The binding site on the transcription antitermination factor NusB poses a mixed chemical problem. Aromatic side chains lie among charged residues and exposed backbone groups, so a binder must cover nonpolar surface while finding partners for the polar atoms it buries. The starting design, a 66-residue minibinder, meets this surface with two helices.

Target sequence: MRSAAREVVFKYIFSRNFNGEDPALYRSLCEEFKLKGDSKIFADKLLKTVISHNDEILKEIESLVVGYKLDRIYNADRCLLVMAIAELKYMDTPVAVVIDEAVVLAGTYSTDKSVDFVNGVLAKYAADLKCTK

Starting binder sequence: MLTRKQRIINRAERRARALEKEYEIDIRRIEDNEGDEEKAEELEEQLDKVYQEFNKIQSSAILKEL

Backbone model:
Amino acid sequence: MRSAAREVVFKYIFSRNFNGEDPALYRSLCEEFKLKGDSKIFADKLLKTVISHNDEILKEIESLVVGYKLDRIYNADRCLLVMAIAELKYMDTPVAVVIDEAVVLAGTYSTDKSVDFVNGVLAKYAADLKCTK
Amino acid sequence: MLTRKQRIINRAERRARALEKEYEIDIRRIEDNEGDEEKAEELEEQLDKVYQEFNKIQSSAILKEL
């Protein structure tokens, strides 16, 4: 399912920040989570979108969280925000689905406070994005 | 139910936030009195290290599962 695809992409991009590109790891994660057919296609597209737009999205996050240094955002939260915004901006997933999925992953991989932080940032981003569509 | 790794990360966050609150109070006090800017910068650097330590704990917990 797409929830599993997002979890695979999150784990991979998190590792990528520390260890660089690792196609074998991505392939192993896809097998572990049993991504098949449409779920695998979705994961591949999401990953490509994240990698293609990472730096642009980080700059957008920095402007949304005025008064915060990007360095003071937790690593897991930053990865979740980049992934969610990539999906919101460049793919056709409904806003509520993207936000809910990111919040679930924040609760799994980050902190209880991260859930509220990720939700708040993504809600603001989505509202801003609506004004340009 | 929280996993062991989730409990480790949440505890590290609580500690980091407690330190953040203390450092921000001290930095604010210096700024409000137009005090020693070099000391305020040193405290900002210490706050950055608090976040770096949290990030090390979180990253270790996540990467160990990969």

All complexes described here are computer models, and the binding outcomes are predictions drawn from them, not measurements. Each design mutates the current lead, initially the starting binder. Mutated residues belong to the binder, and their contact partners to the target.

## Design 1: E13→K and L47→F

The E13→K, L47→F variant's affinity is estimated to be lower than the current lead's. In helix 1, E13 hydrogen-bonds to and packs against target Y74 and T111, while L47 in helix 2 rests on target R72. The variant cannot be placed reliably. Lysine may be a poor replacement for a hydrogen-bond acceptor beside target K113, but either mutation could be responsible.

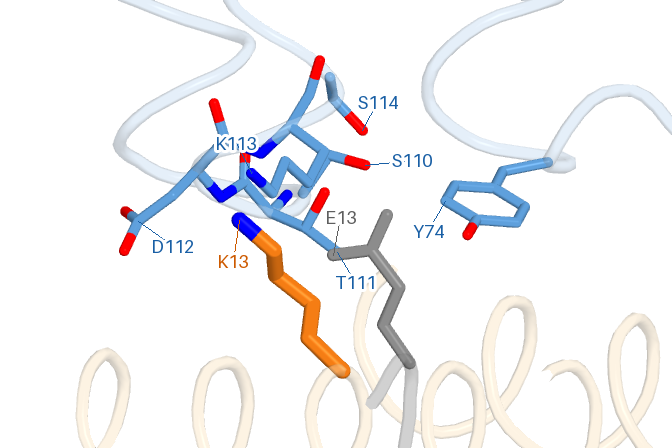
E13→K overlaid on the earlier pose near target Y74, T111 and K113, with the old side chain gray, the new one orange and target residues blue. In every panel, a dashed line is a polar contact in that particular model; only those that persist from model to model count as bonds in the text.

## Design 2: E13→V and E65→L

The predicted binding outcome for E13→V with E65→L is a loss against the current lead. Again, no dependable pose emerges. Valine cannot make the glutamate's hydrogen bonds, and E65 in helix 2 only grazes target Y109, so position 13 is the likelier cause.

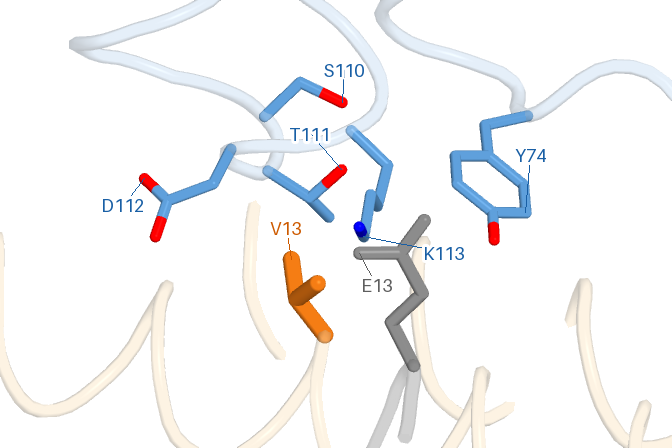
E13→V overlaid on the earlier pose near target Y74, T111 and K113.

## Design 3: F54→M and I62→R

Together, F54→M and I62→R are expected to weaken the complex greatly. In helix 2, F54 lies against target Y74 and T111, and I62 against F14 and Y109. The variant's pose is uncertain. Losing a ring and putting a charge between aromatics could both be costly.

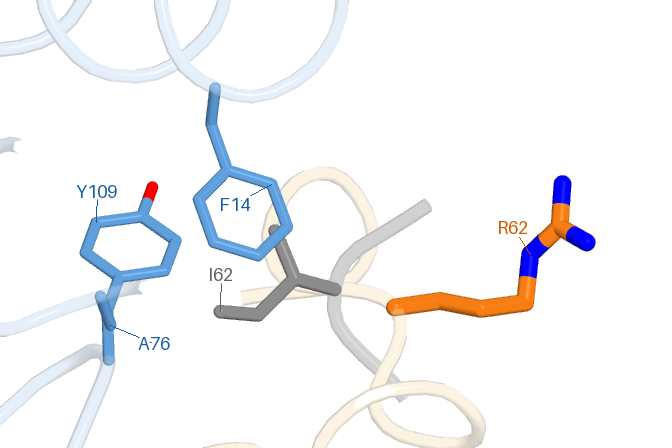
I62→R overlaid on the earlier pose near target F14, A76 and Y109.

## Design 4: N10→R and A16→V

With N10→R and A16→V, estimated affinity is higher than the current lead's. In helix 1, N10 hydrogen-bonds to the backbone of target D112. Arginine instead forms a salt bridge with D112 and reaches the G107 backbone. V16 brushes target Y74, where alanine has no steady contact. The arginine looks more important, though neither mutation is tested alone. This variant becomes the current lead.

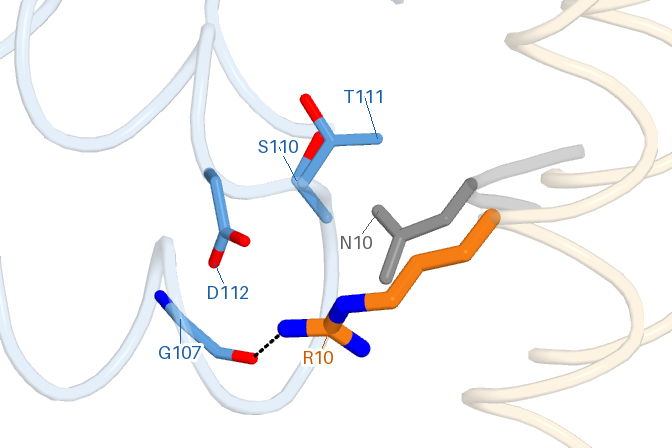
N10→R near target G107 and D112.

## Design 5: Q58→E and S59→G

For Q58→E with S59→G, the computed binding outcome is a wash. In helix 2, E58 preserves glutamine's hydrogen bonds to target S110 and the N75 and A76 backbone, and adds packing on F14. Glycine gives up serine's hydrogen bond to N75 and most of its contact with F14 and F18. Binder D48 also loses its salt bridge to target K69. Gains and losses may cancel, and the lead is unchanged.

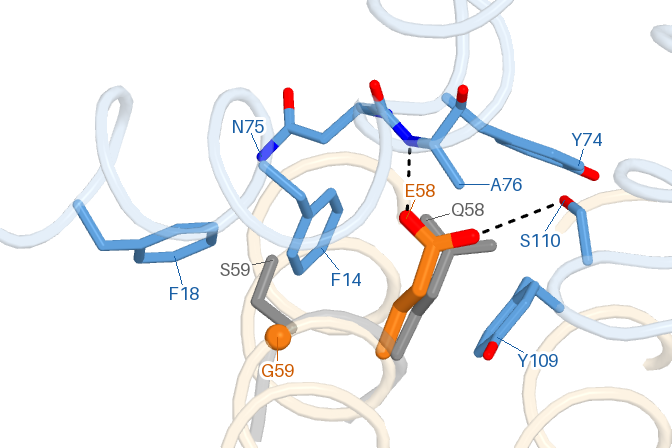
Q58→E and S59→G near target F14, F18, N75, A76 and S110.

## Design 6: F54→E

F54→E is expected to weaken the complex severely. Glutamate keeps contact with target Y74 but not T111, and brings a charge to a spot the ring used to cover. Helix 1 contacts also rearrange: binder R17 pairs with target D112, while Q6 and R10 lose their hydrogen bonds and R10 its salt bridge.

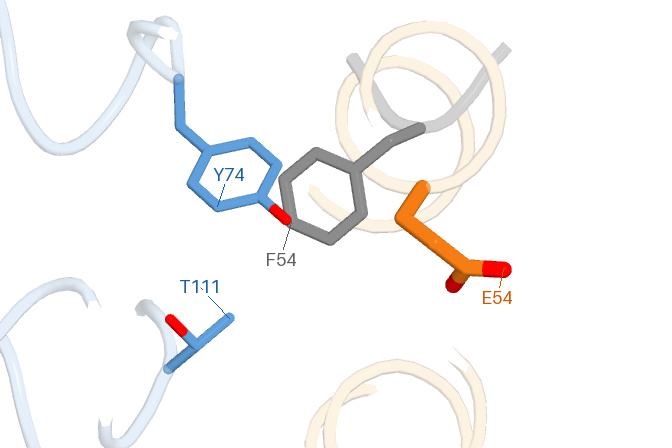
F54→E beside target Y74 and T111.

## Design 7: F54→V

The F54→V variant's estimated affinity falls below the current lead's. Valine is nonpolar, yet it too reaches only target Y74, and the same binder Q6 and R10 interactions disappear. This suggests that the position needs size and shape as well as hydrophobicity.

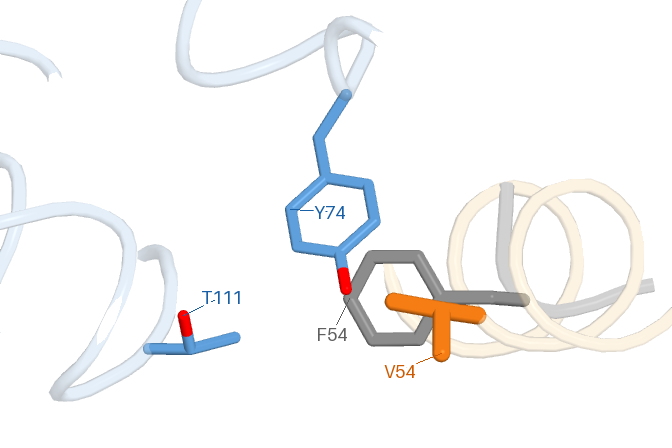
F54→V beside target Y74 and T111.

## Design 8: K5→R

The predicted binding outcome for K5→R is a gain. Near the start of helix 1, lysine makes no steady contact, whereas arginine hydrogen-bonds to the backbone of target T108 and packs on Y109. The charge is the same, so the benefit probably comes from the broad, flat guanidinium group. R5 joins R10 and V16 in the current lead.

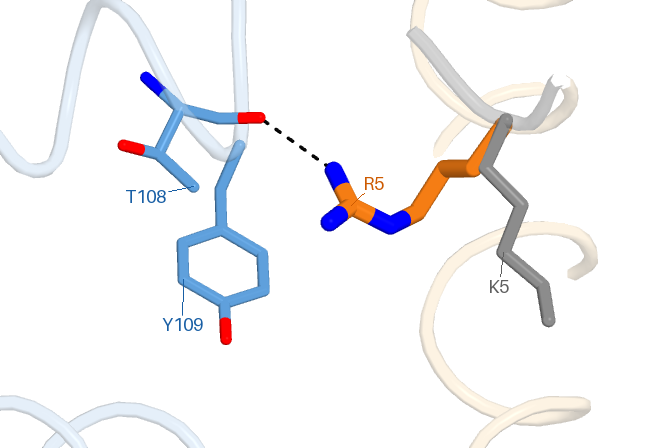
K5→R beside target T108 and Y109.

## Design 9: E45→K

E45→K is expected to leave binding essentially unchanged. Neither side chain at this helix 2 position makes steady contact with the target, which probably explains why reversing the charge matters so little. The lead keeps E45.

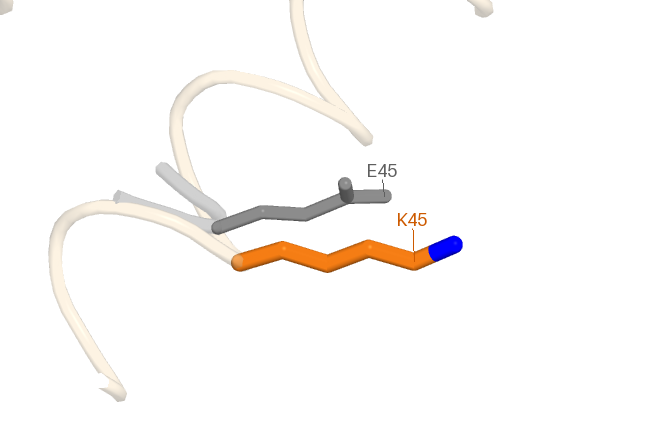
E45→K, with no target residue close enough to draw.

## Design 10: D32→A

The D32→A variant's affinity is estimated to be close to the current lead's. This helix 1 position lies away from the interface, with no steady target contact before or after. The mutation is not carried forward.

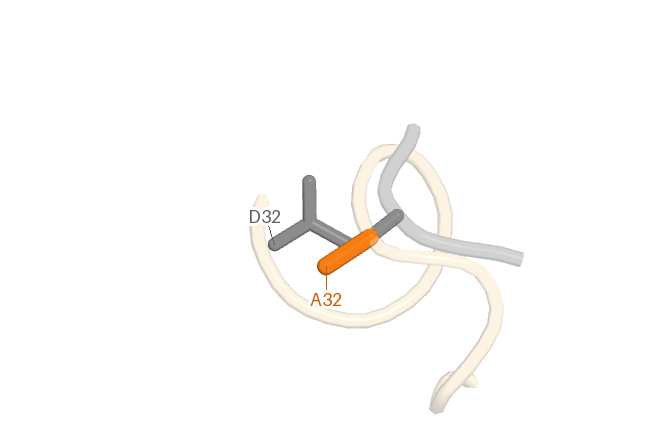
D32→A, with no target residue near enough to show.

## Design 11: Q58→H and L66→E

For Q58→H with L66→E, the modeled binding outcome is a large loss. Histidine trades glutamine's hydrogen bonds to target A76 and S110 for one to the Y109 backbone. At the binder's C-terminus, glutamate abandons leucine's packing on target K11 and L25. Binder R5, Q6 and R10 also lose their original backbone hydrogen bonds, although Q6 finds target G107. The two mutations' effects cannot be separated.

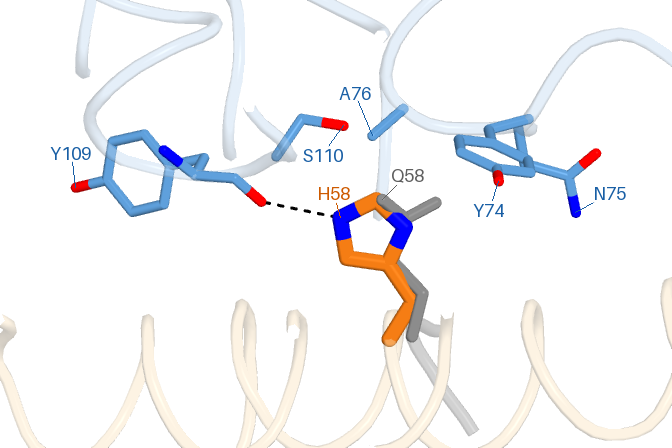
Q58→H near target A76, Y109 and S110.

## Design 12: R5→Y

R5→Y is expected to weaken the complex considerably. Tyrosine still packs on target Y109, but hydrogen-bonds to that residue's backbone instead of T108's. Binder R10 loses its bond to target G107, and binder N55 its packing on Y74. The rigid ring may disturb the fit, though the local contacts hardly explain so large an effect.

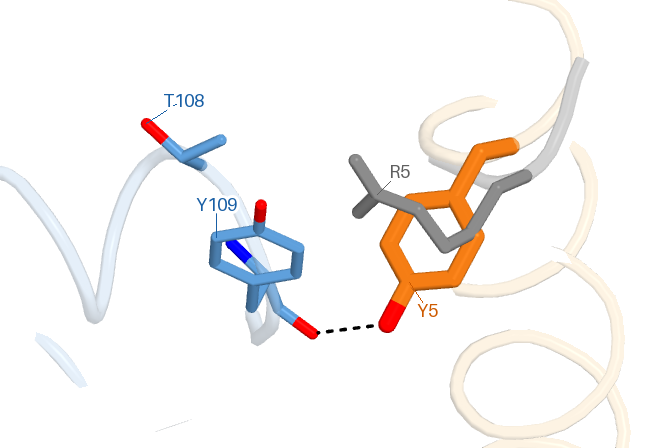
R5→Y beside target T108 and Y109.

## Design 13: E44→D and L63→A

With E44→D and L63→A, both in helix 2, estimated affinity is lower than the current lead's. The shorter aspartate keeps the salt bridge to target R72 but misses K69. Alanine loses all of leucine's packing on target F14, S15 and F18. Either loss of reach could account for the result.

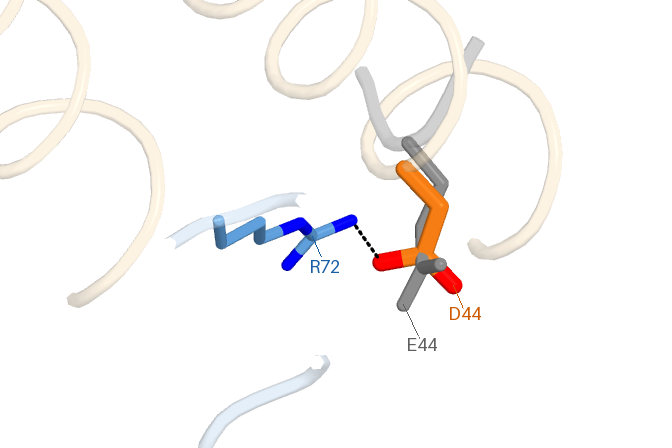
E44→D beside target R72, with the old binder overlaid on the new pose.

## Design 14: Y51→E and S59→D

The predicted binding outcome for Y51→E with S59→D is a heavy loss. In helix 2, Y51 packs on target R72 and Y74 and hydrogen-bonds to K113; glutamate offers only a hydrogen bond to Y74. D59 retains serine's contacts but sets a charge against target F14 and F18. Both changes are plausibly costly, and the binder's R10 salt bridge and E13 bond to target Y74 also disappear.

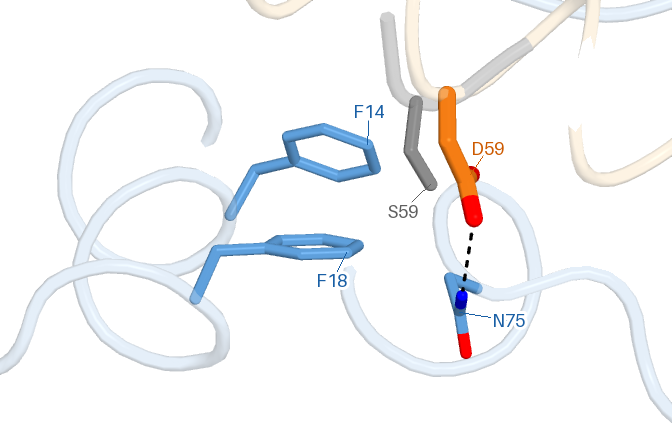
S59→D near target F14, F18 and N75.

## Design 15: Q6→T

Q6→T is expected to weaken the complex. From helix 1, glutamine hydrogen-bonds to the backbone of target T108, which threonine scarcely reaches. Binder R10 also loses its bond to target G107. Polarity without length appears insufficient here.

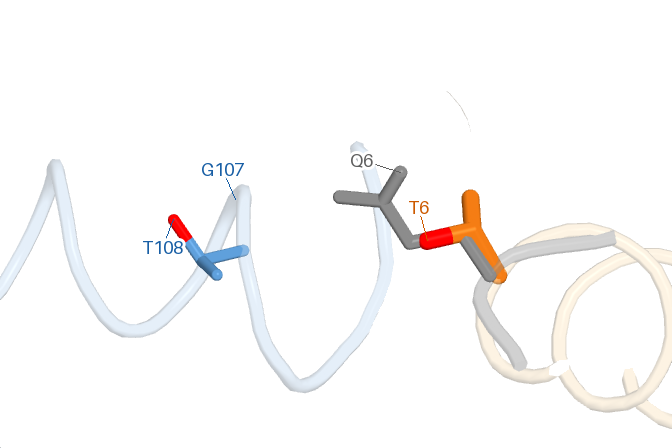
Q6→T near target G107 and T108.

## Design 16: E13→L and L63→N

The E13→L, L63→N variant's affinity is estimated to be far below the current lead's, and its pose is unresolved. Leucine cannot hydrogen-bond to target Y74 and T111, while asparagine puts a polar amide where leucine covers target F14 and F18. Each mutation seems mismatched to its surroundings.

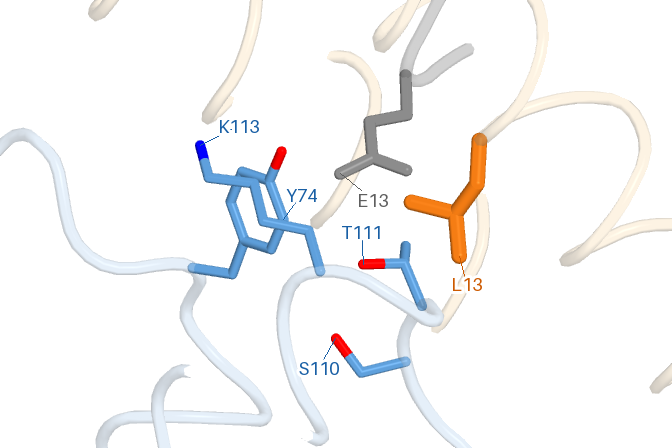
E13→L overlaid on the earlier pose near target Y74, T111 and K113.

## Design 17: F54→I

The computed binding outcome for F54→I is a large loss. Like valine and glutamate, isoleucine touches target Y74 but not T111. Binder R5 and Q6 lose their hold on the T108 backbone, and a few new packing contacts apparently do not compensate. The phenyl ring may help seat helix 1 as well as helix 2.

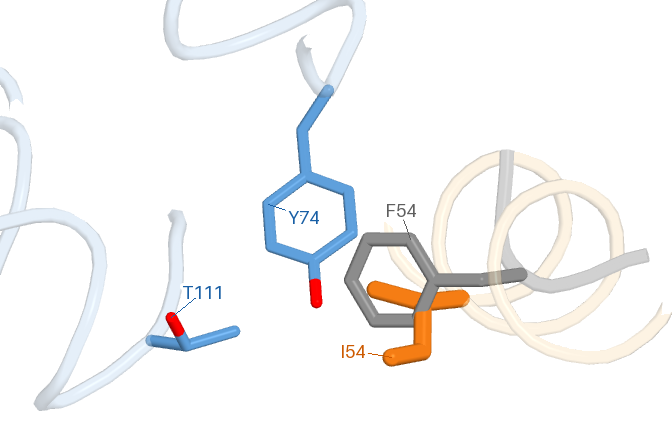
F54→I beside target Y74 and T111.

## Design 18: N55→Q

N55→Q is expected to weaken the complex. In helix 2, glutamine retains asparagine's packing on target Y74 and N75 and its bond to the N75 backbone, and adds one to the I73 backbone. These contacts do not explain the loss.

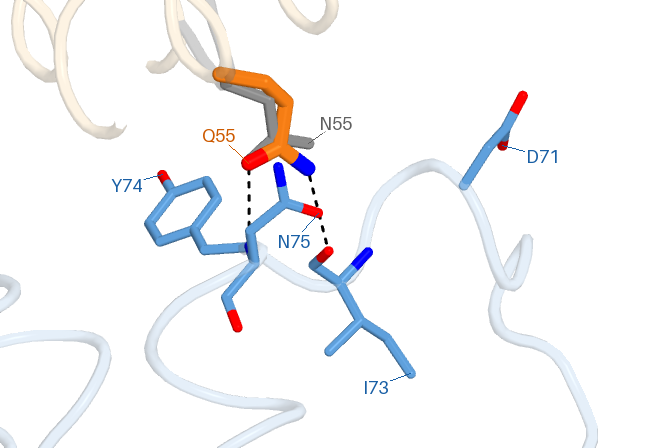
N55→Q near target I73, Y74 and N75.

## The final lead and what the site favors

The best binder overall is design 8, carrying K5→R, N10→R and A16→V. Its interface is modeled with confidence, and it is predicted to bind far better than the starting design.

Final binder sequence: MLTRRQRIIRRAERRVRALEKEYEIDIRRIEDNEGDEEKAEELEEQLDKVYQEFNKIQSSAILKEL

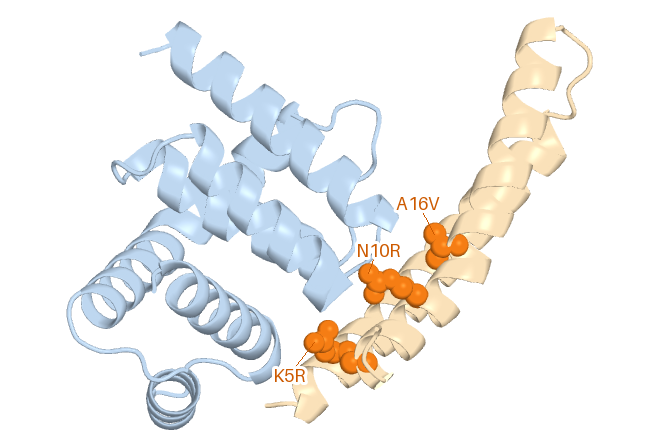
The final complex, with the target pale blue, the binder pale orange and side chains that differ from the start as orange spheres.

On helix 1, the predictions favor long hydrogen-bond donors: arginine at 5 and glutamine at 6 for the target's T108 backbone, and arginine at 10 for G107 and D112. Glutamate appears to suit position 13, facing target Y74 and T111, although it is only ever replaced alongside a second mutation.

On helix 2, the clearest preference is phenylalanine at 54, spanning target Y74 and T111, with asparagine beside it at 55. Paired mutations give more tentative support to tyrosine at 51, glutamine or glutamate at 58, and a small neutral residue at 59. They also favor nonpolar side chains at 62, 63 and terminal 66, covering target F14, F18, L25 and Y109. Binder E44 and D48 complement target R72, and E44 also reaches K69.

The models argue against replacing the ring at 54, putting tyrosine at 5, shortening side chains that only just reach their partners, and placing charges against the target's phenylalanines. The mutations tried outside the interface, at 32 and 45, make little predicted difference.